The target was the YTH domain of the Arabidopsis thaliana protein ECT4.

Target sequence: AKFFIIKSYSEDDVHKSIKYNVWASTPNGNKKLDAAYQEAQQKSSGCPVFLFFSVNASGQFIGLAEMKGPVDFNKNIEYWQQDKWTGSFPLKWHILKDVPNSLLKHITLEYNENKPVTNSRDTQEVKLEQGLKVVKIF

Starting nanobody, numbered sequentially along the chain: EVQLVESGGGLVQPGRSLTLSCAASGFTVSTWILGWYRQAPGKQRELVAAIDDERTYYADSVKGRFTISRDNAKNSIYLQMNSLRPEDTALYYCAAAEPGGADFYWGQGTQVTVSS

Predicted starting complex, target first:
């Protein structure tokens, strides 16, 4: 499995994502997630790409979702509050639970200079070992 | 120490414009997440606009009317508020967070009142 951190500016965009089962990142974020999804699809039984969602400055994470298809770089999400990016991808929400940063900050990320997972920027990749630890706390 | 000082608030008539400024010290605005929040009497504080190194954000209620911008040389951010409405009346706060957005620092606020 592959794991990424997703940071949103608003709970409203997350609620819309839950309702419509889509998400959109920045152009660079979409490229990174699309590449990860394409790599995962080359594995014979399918490798899932999981996304841990947090709203900036909320002090918590709010859920876990899975990419269910590649980024469509030509599809805009018209209701989106983030207004300069195109491209979206389908996802499925698995867990909706507020998880305070205090419960996760002990998990550090080798790919981010051993900083806590709670100090991640949007589309931070998380190694399998750390990703499984985060899932268990959810 | 991180400090955020807002200015530019005032009393204006509906349909007019104001520009809010937030001068930052103790960190570099180009590397942090910055935003404008507002709180009207009797309501919860709401995010109005935000900016980081890759993206901007606007609440639905202000999209198309408000613009957030950043001046790295002056270590400042701005909120251009056009077509102001009475419902925009609020205390406006500048806020900032380190990359990753774990904790926010807050300014003391600047009052914007939109009234005939």
């Amino acid at each position: 499995a592959k794991f990424f951190i997703i940071k949103s500016y608003s709970e409203d965009d997350v609620h819309k994502s839950i309702k419509y089962n889509v998400w959109a990142s920045t152009p660079n974020g979409n490229k990174k997630l699309d590449a990860a999804y394409q790599e995962a699809q080359q594995k014979s039984s399918g490798c899932p790409v999981f996304l841990f969602f947090s709203v900036n400055a909320s002090g918590q994470f709010i859920g876990l979702a899975e990419m269910k298809g590649p980024v469509d770089f030509n599809k805009n999400i018209e209701y989106w509050q983030q207004d300069k990016w195109t491209g979206s991808f389908p996802l499925k929400w698995h867990i909706l639970k507020d998880v305070p940063n205090s419960l996760l900050k002990h998990i550090t990320l080798e790919y981010n200079e051993n900083k806590p997972v709670t100090n991640s920027r949007d589309t931070q990749e998380v190694k399998l070992e750390q990703g499984l630890k985060v899932v268990k706390i959810f | 120490e991180v400090q955020l000082v807002e200015s530019g608030g005032g009393l204006v008539q509906p349909g007019r414009s104001l520009t809010l400024s937030c001068a930052a010290s103790g960190f570099t605005v180009s590397t942090w997440i910055l935003g404008w929040y507002r709180q009207a009497p009797g309501k919860q504080r709401e995010l109005v606009a935000a900016i980081d190194d890759e993206r901007t954000y606007y609440a639905d209620s202000v999209k198309g009317r408000f613009t957030i911008s950043r001046d790295n040389a002056k270590n400042s951010i701005y909120l251009q508020m056009n077509s102001l409405r009475p419902e925009d009346t609020a205390l406006y706060y500048c806020a900032a967070a380190e990359p990753g957005g774990a904790d926010f620092y807050w300014g003391q606020g600047t009052q914007v009142t939109v009234s005939s």

All structures and binding outcomes described here came from computed predictions, and none was measured.

## Variant 1: Glu54Phe

Glu54Phe, in the binder's CDR2, was predicted to bind worse than the starting design, which remained the incumbent. Neither could be placed on the target with confidence, so no contacts explained the difference.

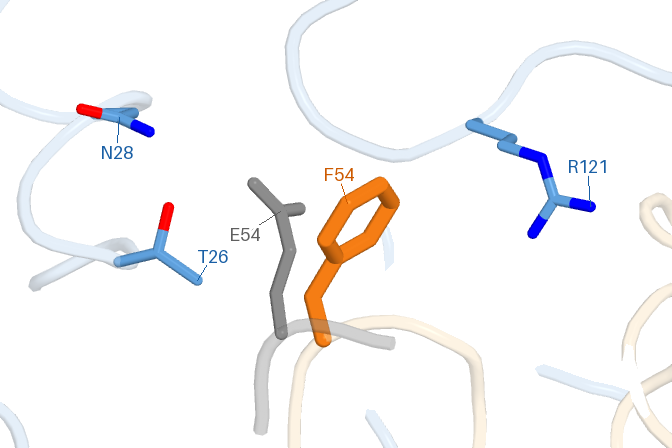
Glu54Phe, with the old side chain in gray, the new in orange, and target Thr26, Asn28 and Arg121 in blue. Only one of the repeated predictions is pictured each time, with dashes for its possible hydrogen bonds; a bond that most other predictions lack is treated as absent in the text.

## Variant 2: Pro99Asp

The CDR3 edit Pro99Asp was predicted to be advantageous and gave a new incumbent. The binder now had a credible placement, with Asp99 resting against target Arg121 in a salt bridge. Pairing opposite charges plausibly anchored the loop, although removing proline's backbone constraint may also have helped.

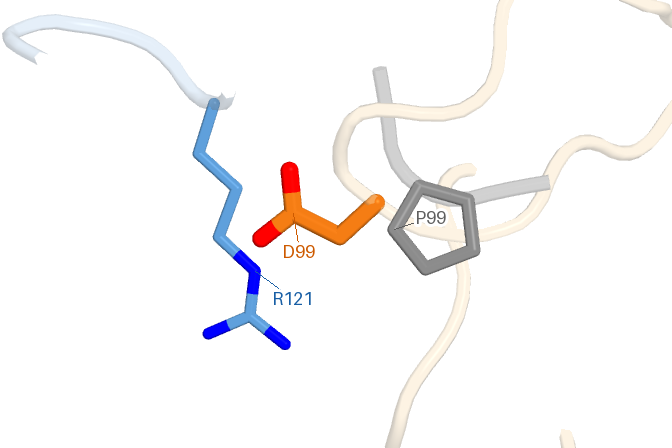
Pro99Asp beside target Arg121.

## Variant 3: Glu54Asp

With Glu54Asp, the binder was predicted to bind far worse, and the edit was dropped. In the incumbent, Glu54 lay against target Thr26 and hydrogen-bonded to target Asn28; the variant had no reliable placement. Aspartate keeps the charge but is one methylene shorter, which suggested that reach mattered.

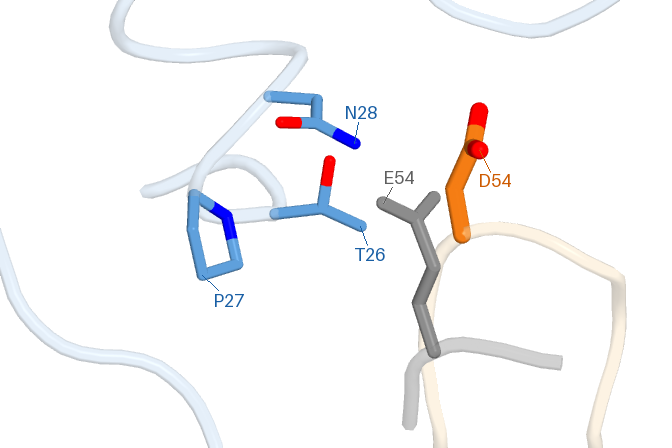
Glu54Asp with target Thr26, Pro27 and Asn28.

## Variant 4: Glu54Trp

Glu54Trp was predicted to be severely damaging and was discarded. The binding geometry became uncertain. A bulky indole probably could not reproduce the hydrogen bond that the flexible glutamate made with target Asn28.

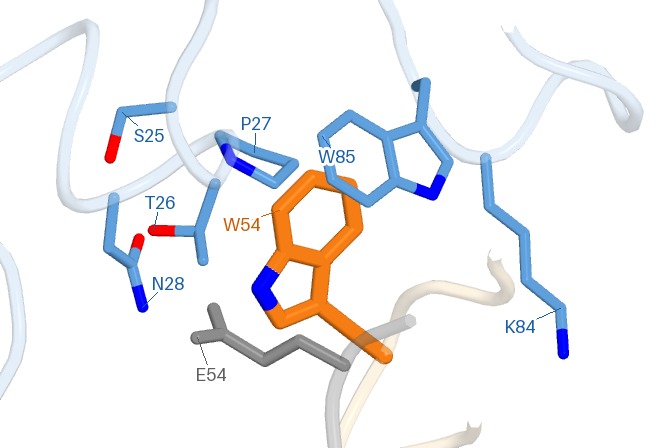
Glu54Trp near target Thr26, Asn28, Lys84 and Trp85.

## Variant 5: Arg55Trp

The neighbouring CDR2 edit, Arg55Trp, gave a variant predicted to bind much worse, so the incumbent stood. Arg55 had contacted target Thr26 and hydrogen-bonded to target Gln82, whereas tryptophan left no trustworthy model of the complex. A rigid ring may have been a poor substitute for a long, charged hydrogen-bond donor.

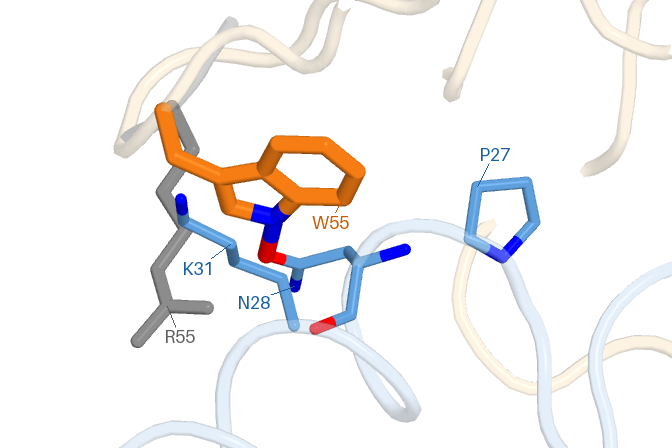
Arg55Trp, with the old binder laid onto the new pose, near target Pro27, Asn28 and Lys31.

## Variant 6: Thr56Ile

Thr56Ile, also in CDR2, was predicted to be slightly advantageous and was carried forward. Threonine had hydrogen-bonded to target Asp83, while the nonpolar isoleucine only grazed target Gln82 and Asp83. That bond appeared dispensable, but the contacts did not explain the gain.

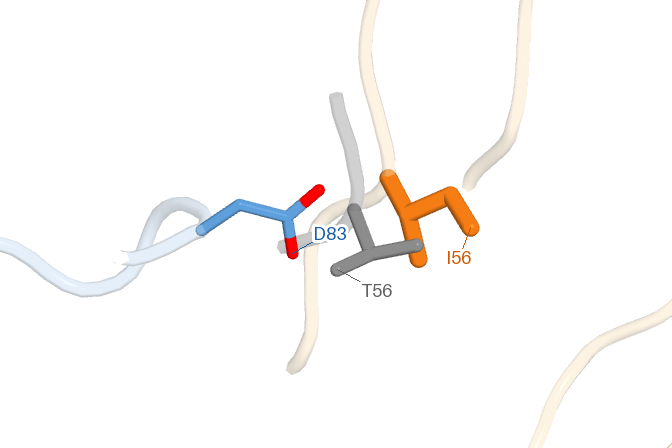
Thr56Ile beside target Asp83.

## Variant 7: Ala59Asn

The prediction for Ala59Asn in CDR2 was essentially unchanged binding, and alanine stayed. Neither side chain touched the target consistently. Elsewhere, binder Tyr57 lost its hydrogen bond to target Ser10. Binder Asp60 lost a salt bridge with target Lys16 but also escaped the like charge of target Asp12, perhaps offsetting the cost.

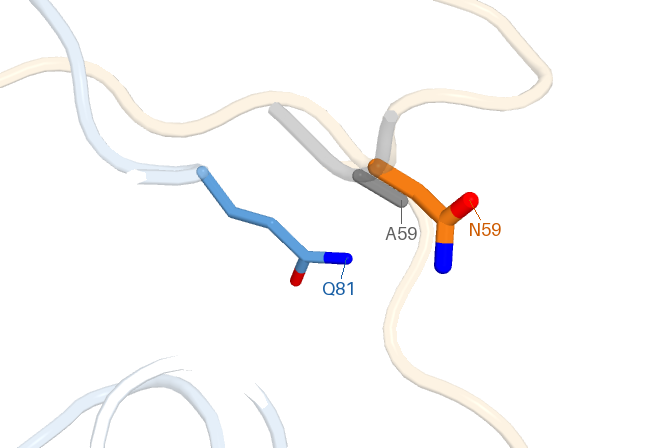
Ala59Asn near target Gln81.

## Variant 8: Tyr57Gln and Tyr58Arg

Together, the CDR2 edits Tyr57Gln and Tyr58Arg were predicted to be slightly advantageous, and both entered the incumbent. Tyr57 had leaned on target Tyr9 and Ser10, hydrogen-bonding to the serine. Gln57 sat against target Tyr9, Gln81 and Gln82 and hydrogen-bonded to target Asp13, a natural partner for an amide. Arg58, like the tyrosine before it, only brushed target Gln81.

Binder Asp52 also gained contact with target Tyr9, and binder Lys63 a hydrogen bond to the backbone of target Trp80. This rearranged polar network may have supplied the gain, but neither edit could be credited alone.

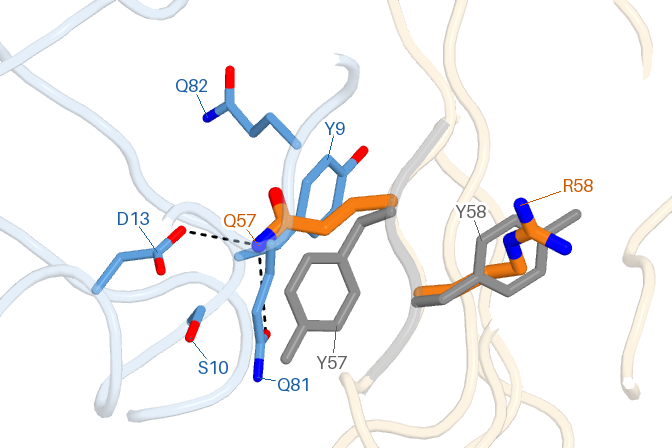
Tyr57Gln and Tyr58Arg with target Tyr9, Ser10, Asp13, Gln81 and Gln82.

## Variant 9: Phe104Tyr

A variant carrying Phe104Tyr in CDR3 was predicted to bind slightly better and became the incumbent. Both rings lay against target Asn56 and Ala57. The added hydroxyl might suit this partly polar surface, though no new contact accounted for the improvement.

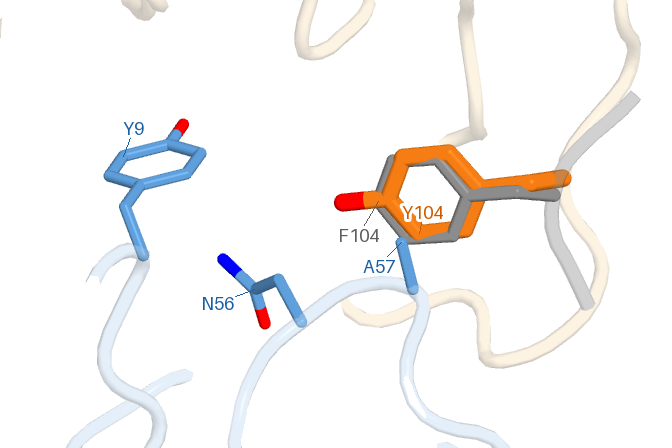
Phe104Tyr with target Tyr9, Asn56 and Ala57.

## Variant 10: Tyr104Leu

Tyr104Leu was predicted to be highly damaging and was not kept. Without the ring that had met target Asn56 and Ala57, the binder could not be positioned reliably. Leucine is hydrophobic but branched, so hydrophobicity alone seemed insufficient.

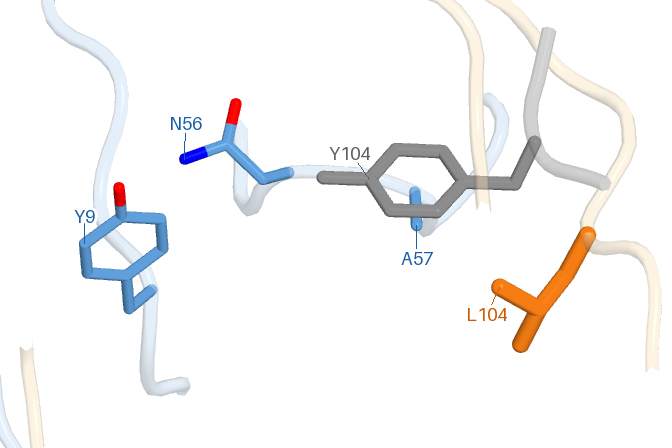
Tyr104Leu near target Tyr9, Asn56 and Ala57.

## Variant 11: Tyr104Ser

Far worse binding was predicted for Tyr104Ser, and tyrosine stayed. The placement against target Asn56 and Ala57 gave way to an uncertain one. Serine offers a hydroxyl but presumably too little surface to replace the ring.

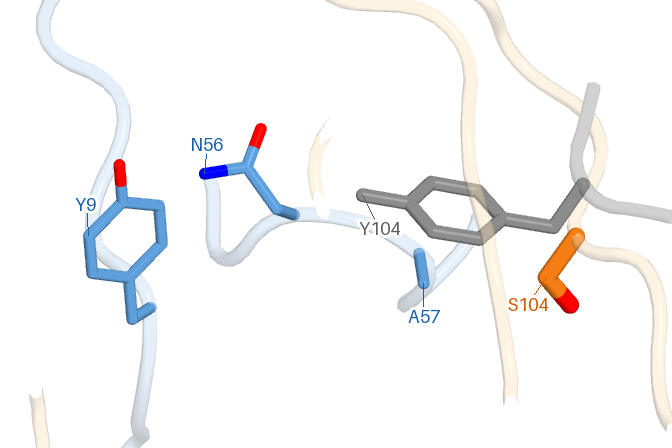
Tyr104Ser beside target Tyr9, Asn56 and Ala57.

## Variant 12: Gly100Trp

In CDR3, Gly100Trp was predicted to be strongly damaging and was rejected. Gly100 had formed a backbone-to-backbone hydrogen bond with target Ser120. Trp100 instead bonded through its backbone to target Lys7 and pressed against target Tyr9, Asn56, Ser120 and Arg121, while binder Lys63 gained contact with target Asp83.

However, binder Tyr37 parted from target Ala57, binder Glu54 parted from target Thr26, and binder Arg55 lost its hydrogen bond to the backbone of target Lys7. The large side chain probably made its own contacts by displacing others across the interface.

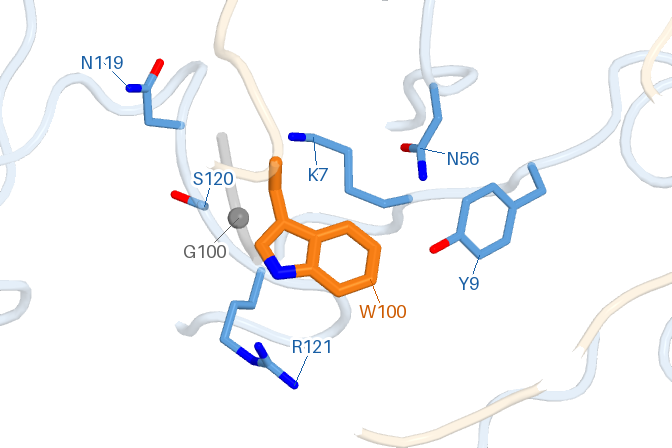
Gly100Trp among target Lys7, Tyr9, Asn56, Asn119, Ser120 and Arg121.

## Variant 13: Gln57His

Gln57His was predicted to be tolerated, with no gain to unseat the incumbent. Histidine, which can also donate and accept hydrogen bonds, reproduced glutamine's contacts, including the bonds that the incumbent now made to target Asp13 and Gln81. Changes elsewhere seemed to balance: binder Glu54 gained a hydrogen bond to target Thr26, for example, while binder Trp106 lost contact with target Ala57.

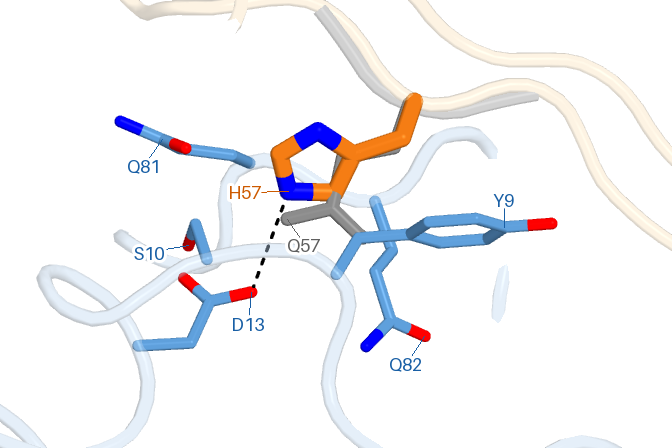
Gln57His with target Tyr9, Ser10, Asp13, Gln81 and Gln82.

## Variant 14: Gln57Asn

The Gln57Asn variant was predicted to bind about as well as the incumbent, which was retained. The shorter amide still met target Tyr9 and bonded to target Asp13, while its other hydrogen bond moved from target Gln81 to Gln82. Neighbours adjusted, with binder Arg55 trading contact with target Trp85 for target Gln82. The loop apparently accommodated the change in length.

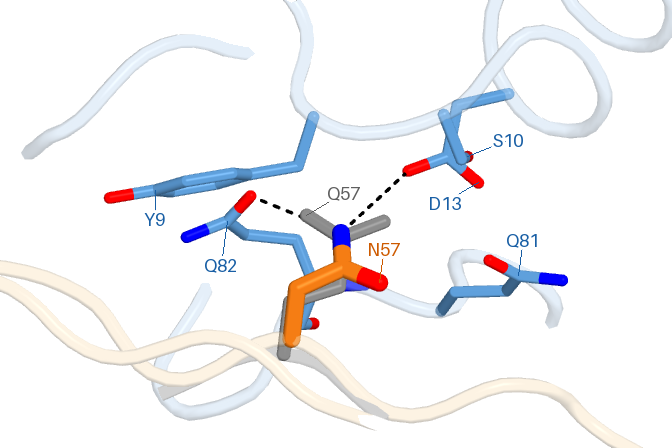
Gln57Asn near target Tyr9, Ser10, Asp13, Gln81 and Gln82.

## Variant 15: Ala59Leu

Ala59Leu was predicted to be neutral and was not adopted. Both residues only skimmed target Gln81, suggesting room for bulk but little to gain from it. Binder Glu54 acquired a hydrogen bond to target Thr26, while binder Gln57 lost its bond to target Asp13 and binder Trp106 its contact with target Ala57.

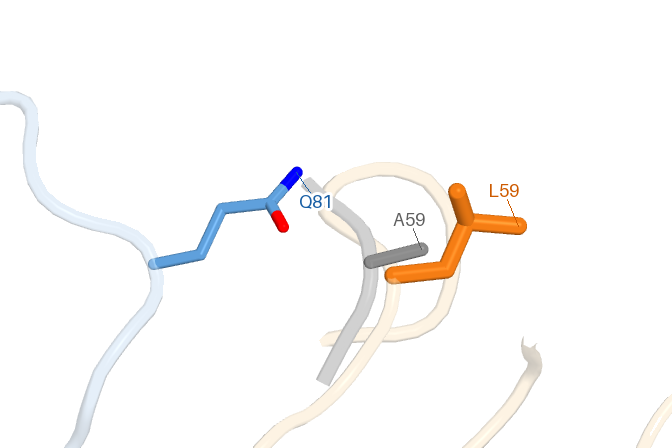
Ala59Leu beside target Gln81.

## Variant 16: Ala59Ser

Predicted binding hardly moved with Ala59Ser, so the incumbent stood. Serine too made only glancing contact with target Gln81. Among other shifts, binder Gln57 exchanged its hydrogen bond to target Asp13 for one to the backbone of target Gln82. Position 59 seemed too peripheral for polarity to matter much.

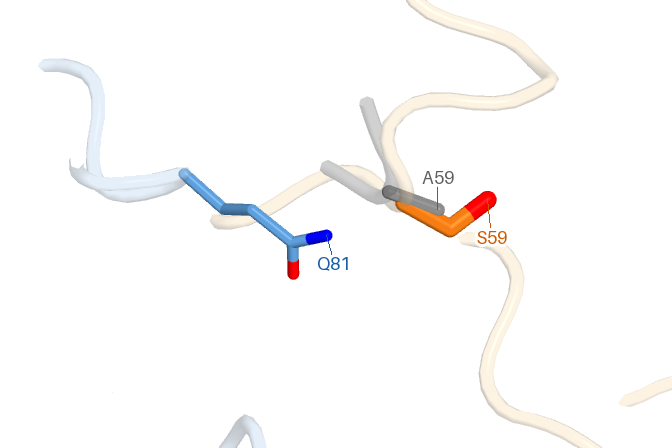
Ala59Ser with target Gln81.

## Variant 17: Tyr104Thr

Tyr104Thr was predicted to be very damaging and was set aside. Tyrosine had covered target Asn56 and Ala57, but threonine yielded no dependable binding geometry. As with leucine and serine, the likely cause was the loss of a broad aromatic face.

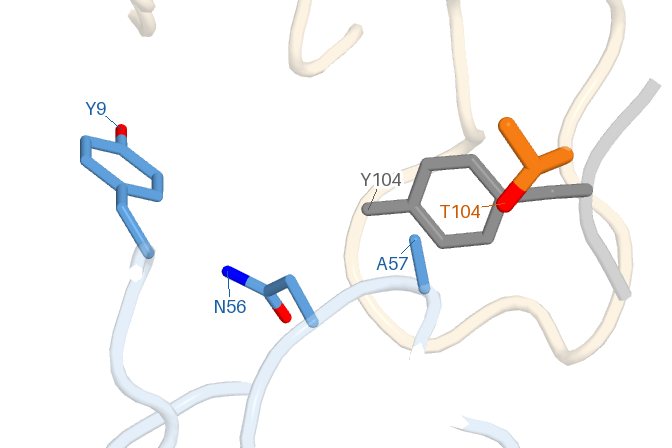
Tyr104Thr near target Tyr9, Asn56 and Ala57.

## Variant 18: Gln57Tyr and Arg58Tyr

Restoring both original tyrosines through Gln57Tyr and Arg58Tyr was predicted to be tolerated, and the incumbent was kept. Position 57 regained its hydrogen bond to target Ser10 in place of those to target Asp13 and Gln81. Arg58 had by now formed a salt bridge with target Asp83, whereas Tyr58 scarcely reached target Gln81. The near tie suggested that the pair's earlier advantage was marginal or depended on the surrounding sequence.

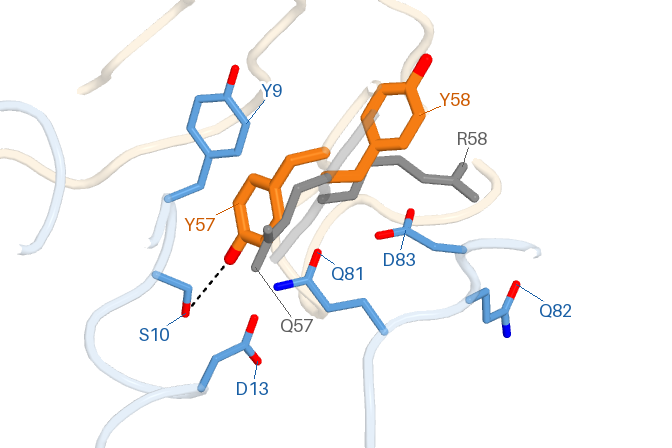
Gln57Tyr and Arg58Tyr with target Tyr9, Ser10, Asp13, Gln81, Gln82 and Asp83.

## The final design and the target's preferences

The best design overall was variant 9, carrying Thr56Ile, Tyr57Gln, Tyr58Arg, Pro99Asp and Phe104Tyr. It was predicted to bind far better than the start, with moderate confidence in the modelled interface.

Final sequence: EVQLVESGGGLVQPGRSLTLSCAASGFTVSTWILGWYRQAPGKQRELVAAIDDERIQRADSVKGRFTISRDNAKNSIYLQMNSLRPEDTALYYCAAAEDGGADYYWGQGTQVTVSS

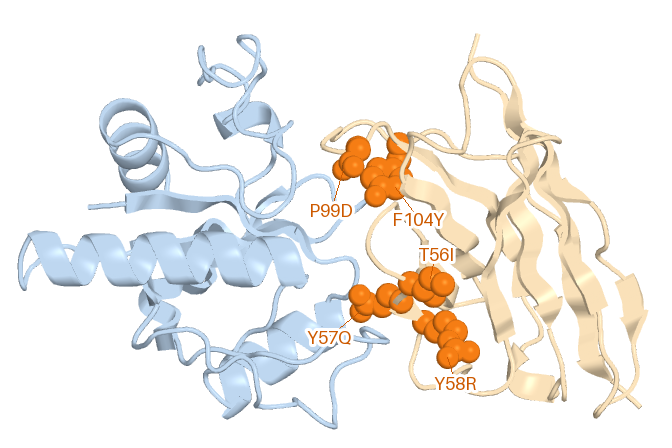
The final complex, with the target in pale blue, the binder in pale orange, and side chains that differ from the start as orange spheres.

In CDR3, the predictions favored aspartate at 99 opposite target Arg121, glycine at 100 beside target Ser120, and an aromatic ring at 104, tyrosine by a small margin, against target Asn56 and Ala57. In CDR2, they favored keeping Glu54, which reached target Thr26 and Asn28, and Arg55, which finally met target Tyr9, Trp85 and the Lys7 backbone. Binder Ile33, Leu47, Ala50 and Asp52 also surrounded target Tyr9, and binder Tyr37 and Trp106 contacted target Ala57, although these positions were never varied.

Binder positions 56 to 59 were more permissive, with a slight preference for isoleucine at 56, several hydrogen-bonding side chains accepted at 57, and no evident preference at 59. The predictions argued against shortening Glu54, placing bulky aromatics at 54, 55 or 100, and removing the ring at 104.